Client: The target is a DUF1878 domain-containing protein from a Bacillus species: MRGRGRGMNMGLEKLAEKIAMLEFHQKLLLQMISGNKDKFNKLIIQKAVTEKELTVINELCEKLSIELEEQKAEGFVHFHPLFEEFTDAIRHKLQPKETVHAMFDQGIFMPLMTEFKKYV

The starting nanobody, numbered sequentially along its chain, is: QVQLQESGGGLVQAGGSLRLSCAASGTTSSIKAYGWYRQAPGKERELVASITSRGVANYADSVKGRFTISRDNAKNTVYLQMNSLKPEDTAVYYCAVALNNLYPIVNLFDYWGQGTQVTVSS

Here is the predicted structure of the unmutated complex.
């Protein structure tokens, strides 16, 4: 009687083959993309940033953008603590200087990235 | 499932104004962001303006100061007020919505309208 063990191995082998194919297709697609308008998208792909991780970063950047505007209204001109929150959240997969420049070049969270560029 | 219907396009002289509307129907409580895209003949579709559920608006550089996006949550409708129109604004304008929590960090829109033509004559 064929046990679950052989069926499981065949399933894992098929998944591994499919993943390898998708990774190959991803590399081909990345080579087809040029220009600055997708620098951040390329970075998240190259560093294997997951959708869940991006959702967290998106929520953080929205929060920090609100805090930035509030602090500007209160007369603050230095925002390093906001930058530290950002870098702490991303540093496990992304380098801050590269990420700030990529987000700025792609036009994402521009008030926030304009300030963060000063610290990288 | 969300369905989108654009309106308000037409022919206008350079320097003129138009207001586009996009009415959403279906599972509209799931909408996280609205976007306006445009596509001129022979060009790629480009994002013109967007607004999140929290009211944060973003604009393409080519339309900043001339176009304004707004939304009416009670009517599930988003608007694009287009002022100081130029011939290069001639395009089909599309409404789009995002149901995911990735906008604006990722430009990924899930549903699209059929488009409305805007033609700006000299």
């Amino acid at each position: 009687m064929r046990g679950r063990g052989r069926g499981m191995n065949m399933g894992l082998e098929k998944l591994a083959e499919k993943i390898a194919m998708l990774e190959f297709h991803q590399k081909l697609l990345l080579q087809m993309i040029s220009g600055n308008k997708d620098k951040f998208n390329k970075l998240i792909i190259q560093k294997a940033v997951t959708e869940k991780e991006l959702t967290v970063i998106n929520e953080l950047c929205e929060k920090l953008s609100i805090e930035l505007e509030e602090q500007k209204a209160e007369g603050f001109v230095h925002f390093h603590p906001l930058f530290e929150e950002f870098t702490d959240a991303i540093r496990h997969k992304l380098q801050p200087k590269e990420t700030v420049h990529a987000m700025f070049d792609q036009g994402i969270f521009m008030p926030l990235m304009t300030e963060f560029k000063k610290y990288v | 499932q969300v369905q989108l219907q654009e309106s308000g396009g037409g022919l206008v002289q350079a320097g003129g104004s138009l207001r586009l509307s996009c009415a959403a129907s279906g599972t509209t409580s799931s909408i996280k962001a609205y976007g306006w895209y445009r596509q001129a003949p022979g060009k790629e579709r480009e994002l013109v303006a967007s607004i999140t559920s929290r009211g944060v608006a973003n604009y393409a550089d080519s339309v900043k100061g001339r176009f304004t996006i707004s939304r009416d949550n009670a009517k599930n409708t988003v608007y694009l007020q287009m002022n100081s129109l130029k011939p290069e604004d001639t395009a089909v304008y599309y409404c789009a919505v995002a149901l995911n929590n990735l906008y604006p960090i990722v430009n990924l829109f899930d549903y699209w309208g059929q488009g409305t033509q805007v033609t700006v004559s000299s």

Where do they meet?

Consultant: On a largely helical surface with an adjoining loop. In CDR3, Leu102 rests against target Glu51, Leu54 and Thr55, Pro104 against Phe109, and Ile105 against Phe40, Ile57, Asn58, Met103 and Phe109. Binder residues 101, 103 and 105 make backbone hydrogen bonds to target Asn58, and framework Glu44 pairs with target Lys37. All structures and binding outcomes here are computed, not measured.

Client: What happens with L102F, P104W and V106Y in CDR3?

Consultant: The mutant ranks far lower. Leu102 and Pro104 sit against the target and Val106 grazes it, so three aromatics may be too bulky, but no reliable pose emerges to show this.

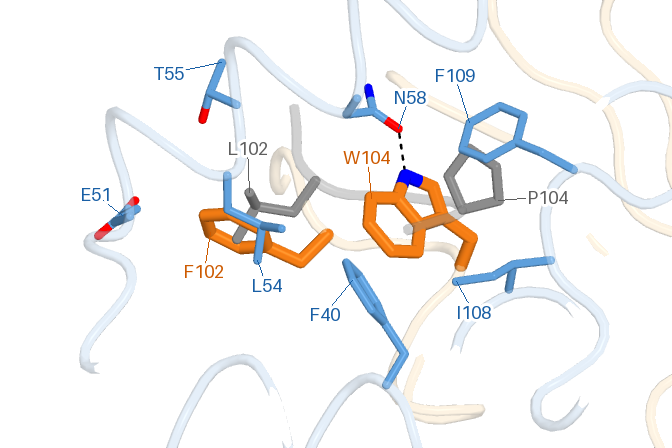
L102F and P104W near target Leu54 and Phe109, with old side chains gray, new ones orange and target residues blue. In every panel, a dashed line is a polar contact in that particular model; the text goes by what most predictions agree on, which may be fewer bonds.

Client: And N101L with Y103S?

Consultant: Predicted binding is weaker. Both original residues bond to target Asn58 through backbone, which swaps could disturb by reshaping the loop, though the mutant's placement is uncertain.

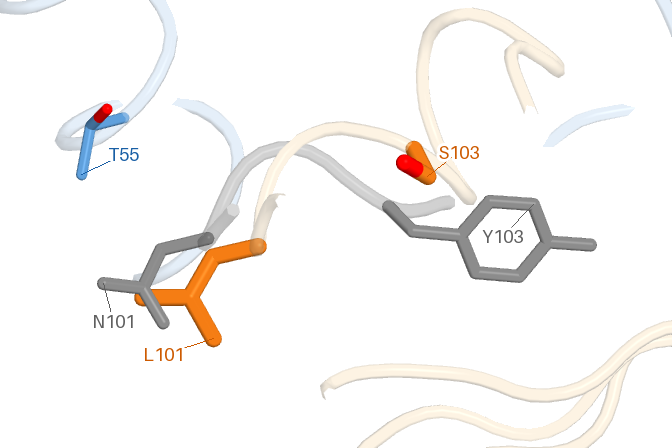
N101L and Y103S beside target Thr55.

Client: Suppose N101L comes with Y103E instead?

Consultant: Predicted affinity is much lower than the start's. Glutamate may suit this acidic surface even less than serine, but again there is no trustworthy pose.

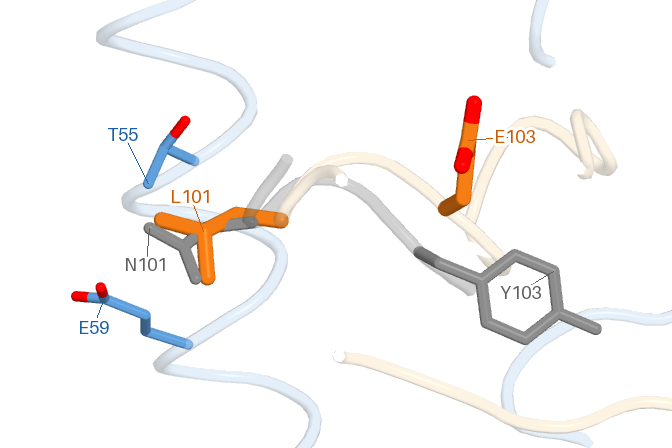
N101L and Y103E beside target Thr55 and Glu59.

Client: What about A57T in CDR2, with N101F and V106P?

Consultant: That ranks lower. Phe101 keeps the backbone bond and adds packing on target Thr55 and Glu59, while Thr57 and Pro106 make no lasting contact. Tyr103 loses its bond, and Pro104 and Ile105 leave target Phe109 and Phe40, respectively, which may outweigh new CDR2 contacts.

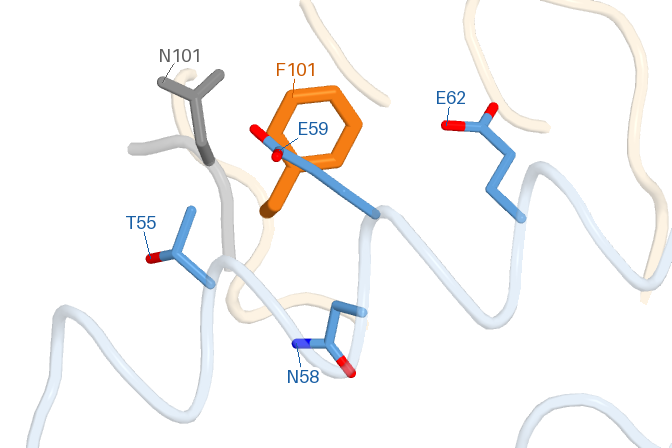
N101F near target Thr55, Asn58 and Glu59.

Client: How do L102I and Y103H fare?

Consultant: They are predicted to diminish binding. Ile102 keeps leucine's partners, but His103 and Ile105 lack the earlier bonds to target Asn58, a possible cost despite added CDR2 contacts.

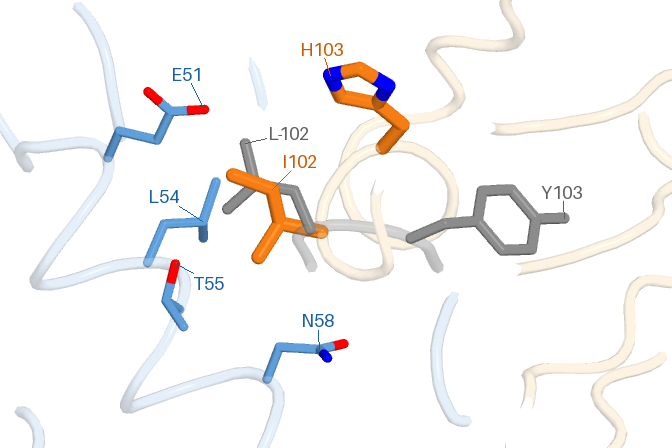
L102I and Y103H near target Glu51, Leu54 and Asn58.

Client: And L102H with I105Y?

Consultant: The pair is computed to be unfavorable. Two aliphatic packing residues become more polar rings, which may fit poorly, although the model cannot place this mutant with confidence.

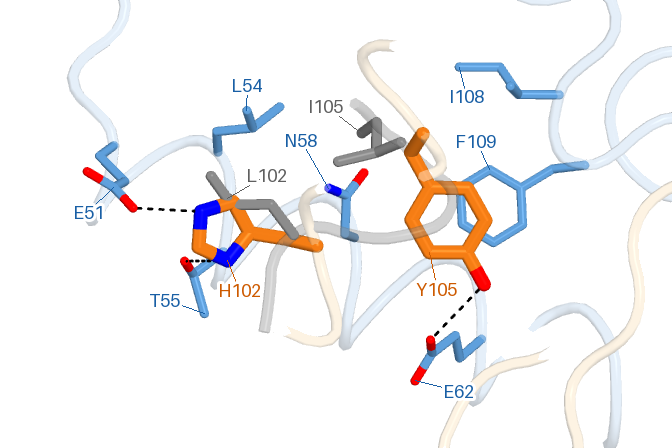
I105Y and L102H near target Leu54, Asn58 and Phe109.

Client: What of N58S and Y59S in CDR2, plus V106L?

Consultant: Predicted binding is much stronger, making this the running best. Binder positions 58 and 59 previously had no steady contact. Now Ser58 hydrogen-bonds to the backbone of target Gly107, Phe109 and Met110, and Ser59 brushes Met110. Leu106 packs on target Asn41 and Leu54, with a backbone bond to Asn41. Binder Val56 and Asp61 gain packing, while Tyr103 and Pro104 let go. A small hydroxyl plausibly suits the target loop, but the three swaps share the credit.

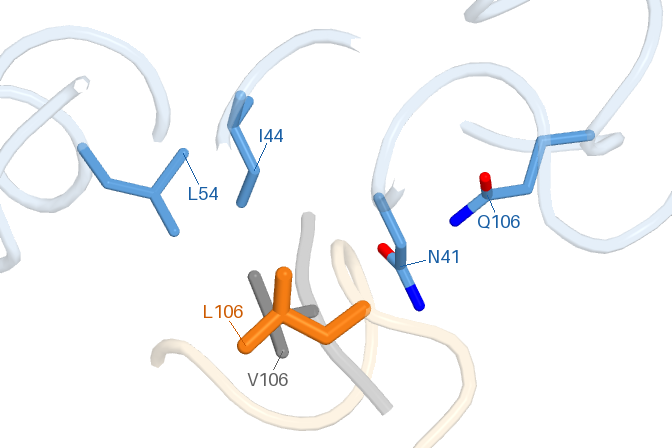
V106L near target Asn41, Ile44 and Leu54.

Client: From there, V56L, S59N and L106Y?

Consultant: This ranks far lower. Leu56 keeps valine's partners, target Glu62, Ser65, Ile66 and Phe109, but Asn59 and Tyr106 make no steady contact and Ser58 loses two bonds. Larger side chains may unseat both loops.

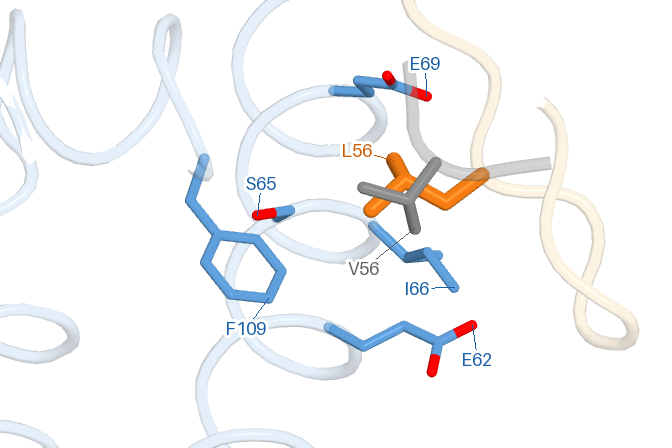
V56L near target Glu62, Ser65, Ile66 and Phe109.

Client: What do R54Y and S58A do?

Consultant: They are predicted to diminish binding sharply, leaving no dependable pose. Arg54 lay against target Glu62 and Ile66, and alanine lacks Ser58's hydroxyl, so either loss could matter.

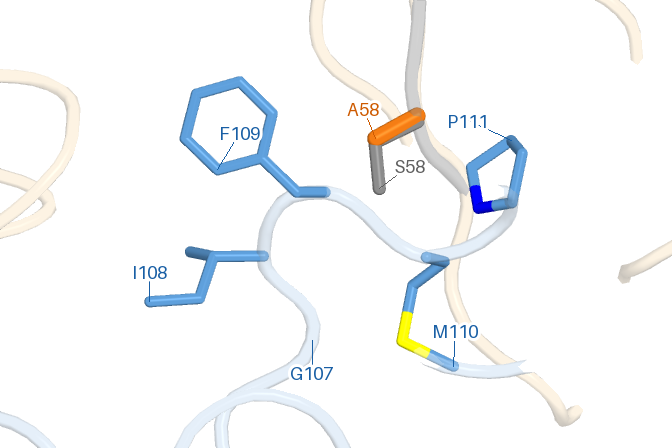
S58A, laid onto the earlier design's pose, beside target residues Gly107 to Pro111.

Client: And I105L with L106R?

Consultant: Predicted affinity is far lower. The swaps reshape the side chain on target Phe40 and Phe109 and put a charge where leucine met target Leu54. Without a credible pose, the cause stays open.

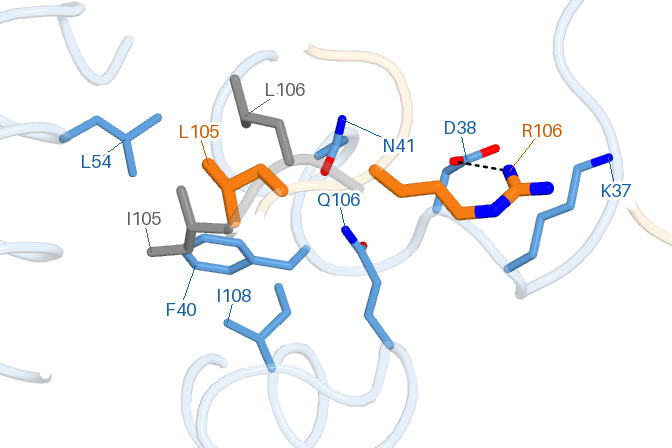
I105L and L106R near target Phe40, Asn41 and Leu54.

Client: How about L102I with N107Y?

Consultant: That is computed to be strongly unfavorable. Ile102 retains every partner. Tyr107 keeps asparagine's bond to target Gln106 and packs there, but loses the bond to target Lys37, whose salt bridge with binder Glu44 also goes. Suspicion falls mainly on tyrosine.

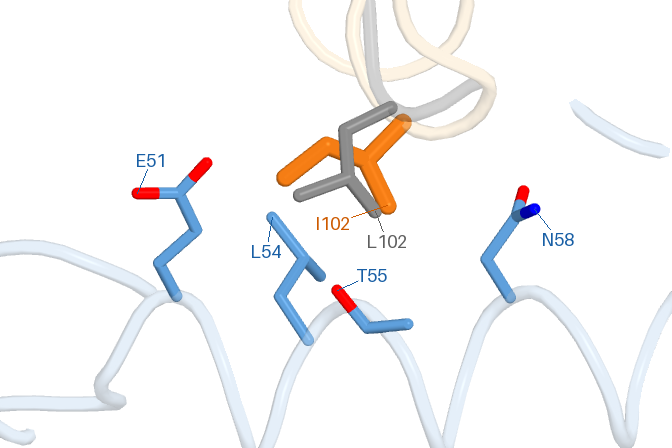
L102I near target Glu51, Leu54, Thr55 and Asn58.

Client: What about T52Y, R54M and S58R in CDR2?

Consultant: The mutant ranks much lower. Binder positions 52, 54 and 56 all lose target Glu62, including Thr52's hydrogen bond, and Arg58 merely grazes target Ile108. CDR3 gains contacts, apparently too little to offset CDR2 coming away.

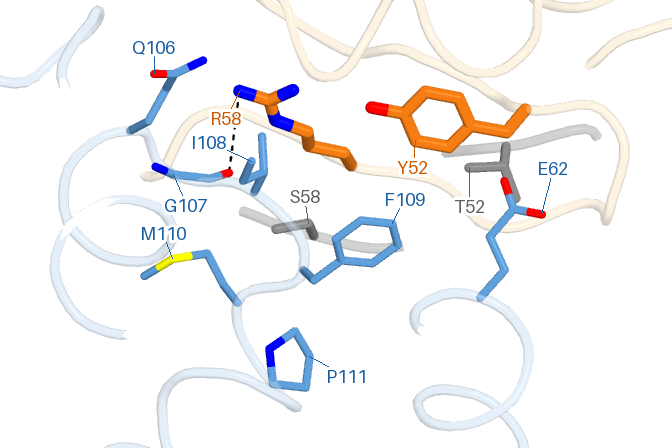
S58R and T52Y near target Glu62 and Ile108.

Client: And S58N, S59Y and L99E?

Consultant: Predicted binding is far weaker. Binder Asn58 bonds only to target Gly107, Tyr59 and Glu99 make no stable contact, and several starting CDR3 contacts return. Since Leu106 remains, the serines probably matter, though Glu99 clouds the comparison.

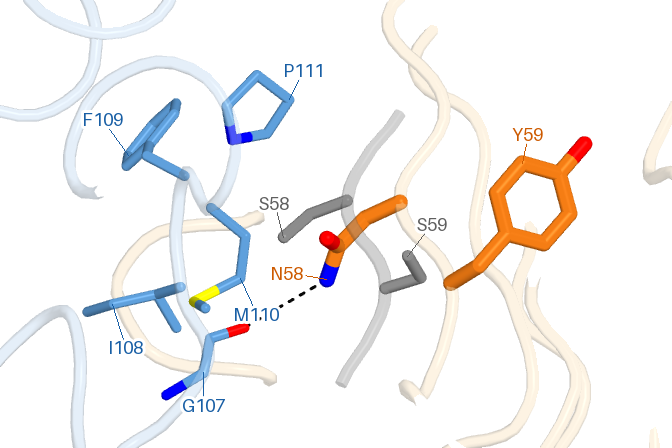
S58N and S59Y beside target Gly107, Phe109 and Met110.

Client: What if the swaps are S58G, S59A and L106E?

Consultant: Predicted affinity is much lower, and the pose is unresolved. Both hydroxyls vanish and an acid replaces a packing leucine, so smallness alone may not suffice in CDR2.

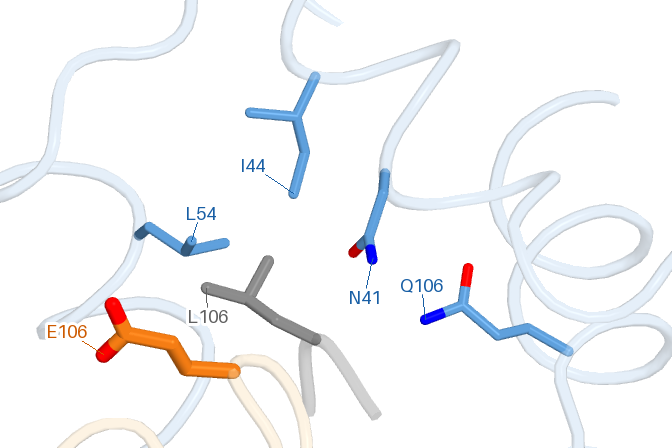
L106E near target Asn41, Ile44 and Leu54.

Client: How does N100R with L102I do?

Consultant: It ranks higher and becomes the running best. Asn100 had no steady partner, whereas Arg100 forms a salt bridge with target Glu51. Ile102 keeps target Glu51, Thr55 and Asn58 but leaves Leu54, and Ile105 gains target Met103. The charge pairing may help, though neither swap is isolated.

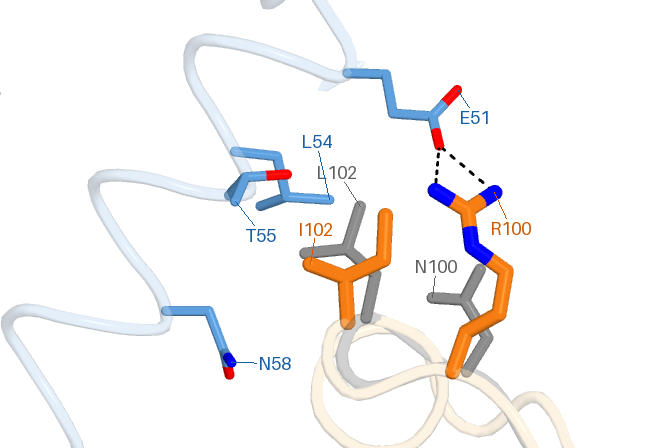
L102I and N100R near target Glu51 and Thr55.

Client: On that design, S59F and I102T?

Consultant: They are computed to be very unfavorable. Phe59, like serine, only skims target Met110, and Thr102 trades target Glu51 for Leu54. Ser58 and Asn107 each lose a bond and Asp61 loses its packing, suggesting a wider disturbance.

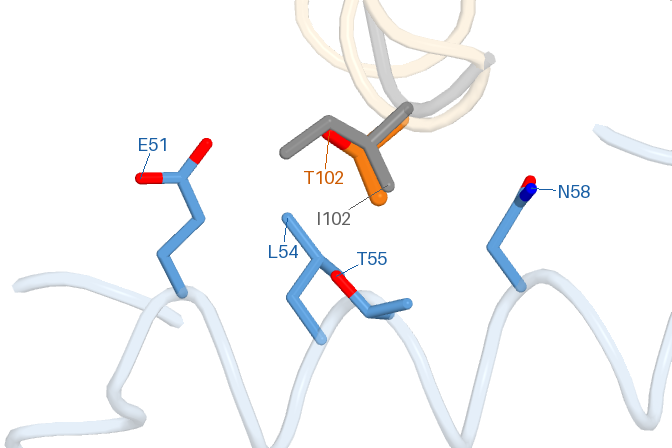
I102T near target Glu51, Leu54, Thr55 and Asn58.

Client: And T52N, N101K and N107R?

Consultant: Predicted binding is much weaker. Arg107 preserves both bonds to the target backbone, but Asn52 loses target Glu62 and Lys101 loses the backbone bond to target Asn58. Lysine scarcely reaches the nearby acids, so its charge seems to offer little.

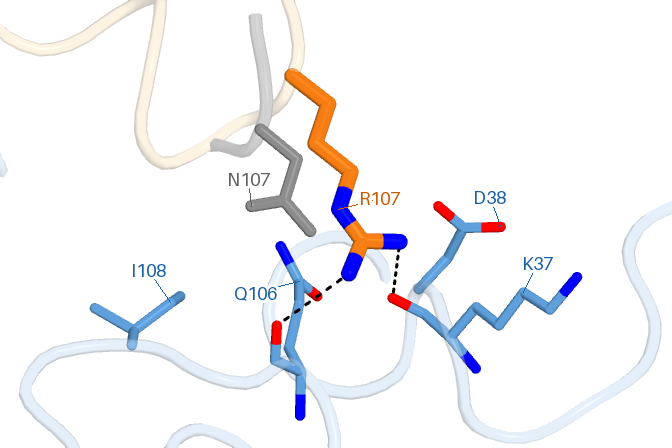
N107R near target Lys37, Asp38 and Gln106.

Client: What about A33G in CDR1, with R100N and I105M?

Consultant: These are predicted to boost binding, giving a new running best. Position 33 stays out of contact, and Asn100 gives up the salt bridge. Flexible Met105 keeps target Phe40, Leu54, Asn58 and Phe109 and the backbone bond to Gln106, but drops Met103. Binder Arg54 gains a backbone bond to target Glu62 and Leu106 reaches target Phe40, while the contacts with target Lys37 and Phe104 disappear. This mixed exchange does not clearly explain the gain.

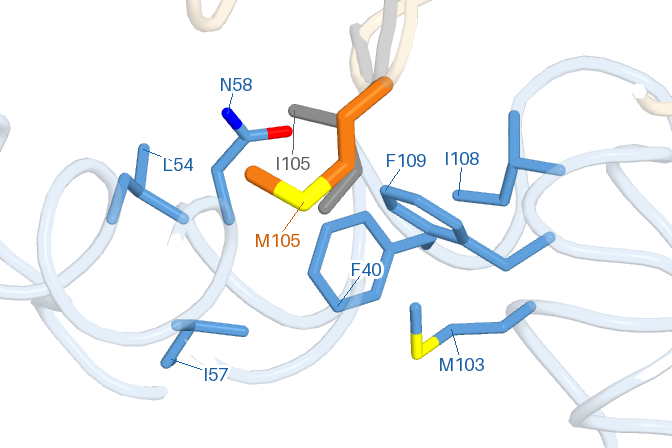
I105M near target Phe40, Leu54 and Phe109.

Client: Which design is best overall?

Consultant: That one, which ranks far higher than the start and has a confidently modelled interface. It carries A33G, N58S, Y59S, L102I, I105M and V106L: QVQLQESGGGLVQAGGSLRLSCAASGTTSSIKGYGWYRQAPGKERELVASITSRGVASSADSVKGRFTISRDNAKNTVYLQMNSLKPEDTAVYYCAVALNNIYPMLNLFDYWGQGTQVTVSS

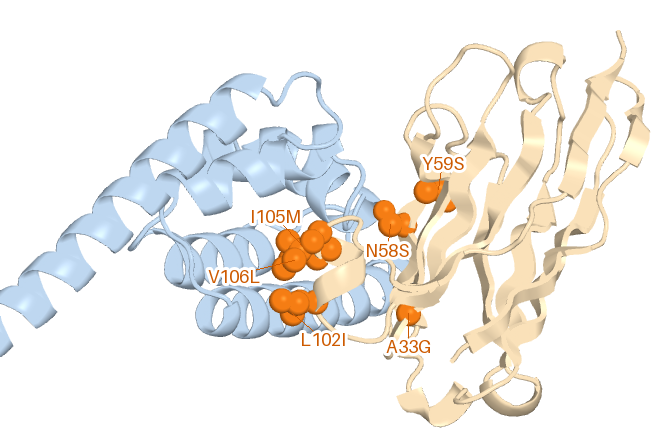
The final complex, with the target pale blue, the binder pale orange and side chains that differ from the start as orange spheres.

Client: So what does this target want from a binder?

Consultant: The predictions favor a grip by two loops, though grouped swaps make each preference an inference. In CDR2, they favor Ser58 against the backbone of target Gly107, Phe109 and Met110, with serine beside it at 59. Thr52, Arg54 and Val56 gather around target Glu62, supplying hydrogen bonds and packing.

In CDR3, they favor aliphatic side chains: isoleucine or leucine at 102 by target Thr55, methionine or isoleucine at 105 by target Phe40 and Phe109, and leucine at 106 by target Asn41 and Leu54. Asn101 and Asn107 add hydrogen bonds, while the salt bridges appear dispensable. The predictions disfavor designs that replace Ser58, put aromatics at 102, 105 or 106, or place a charge at 106.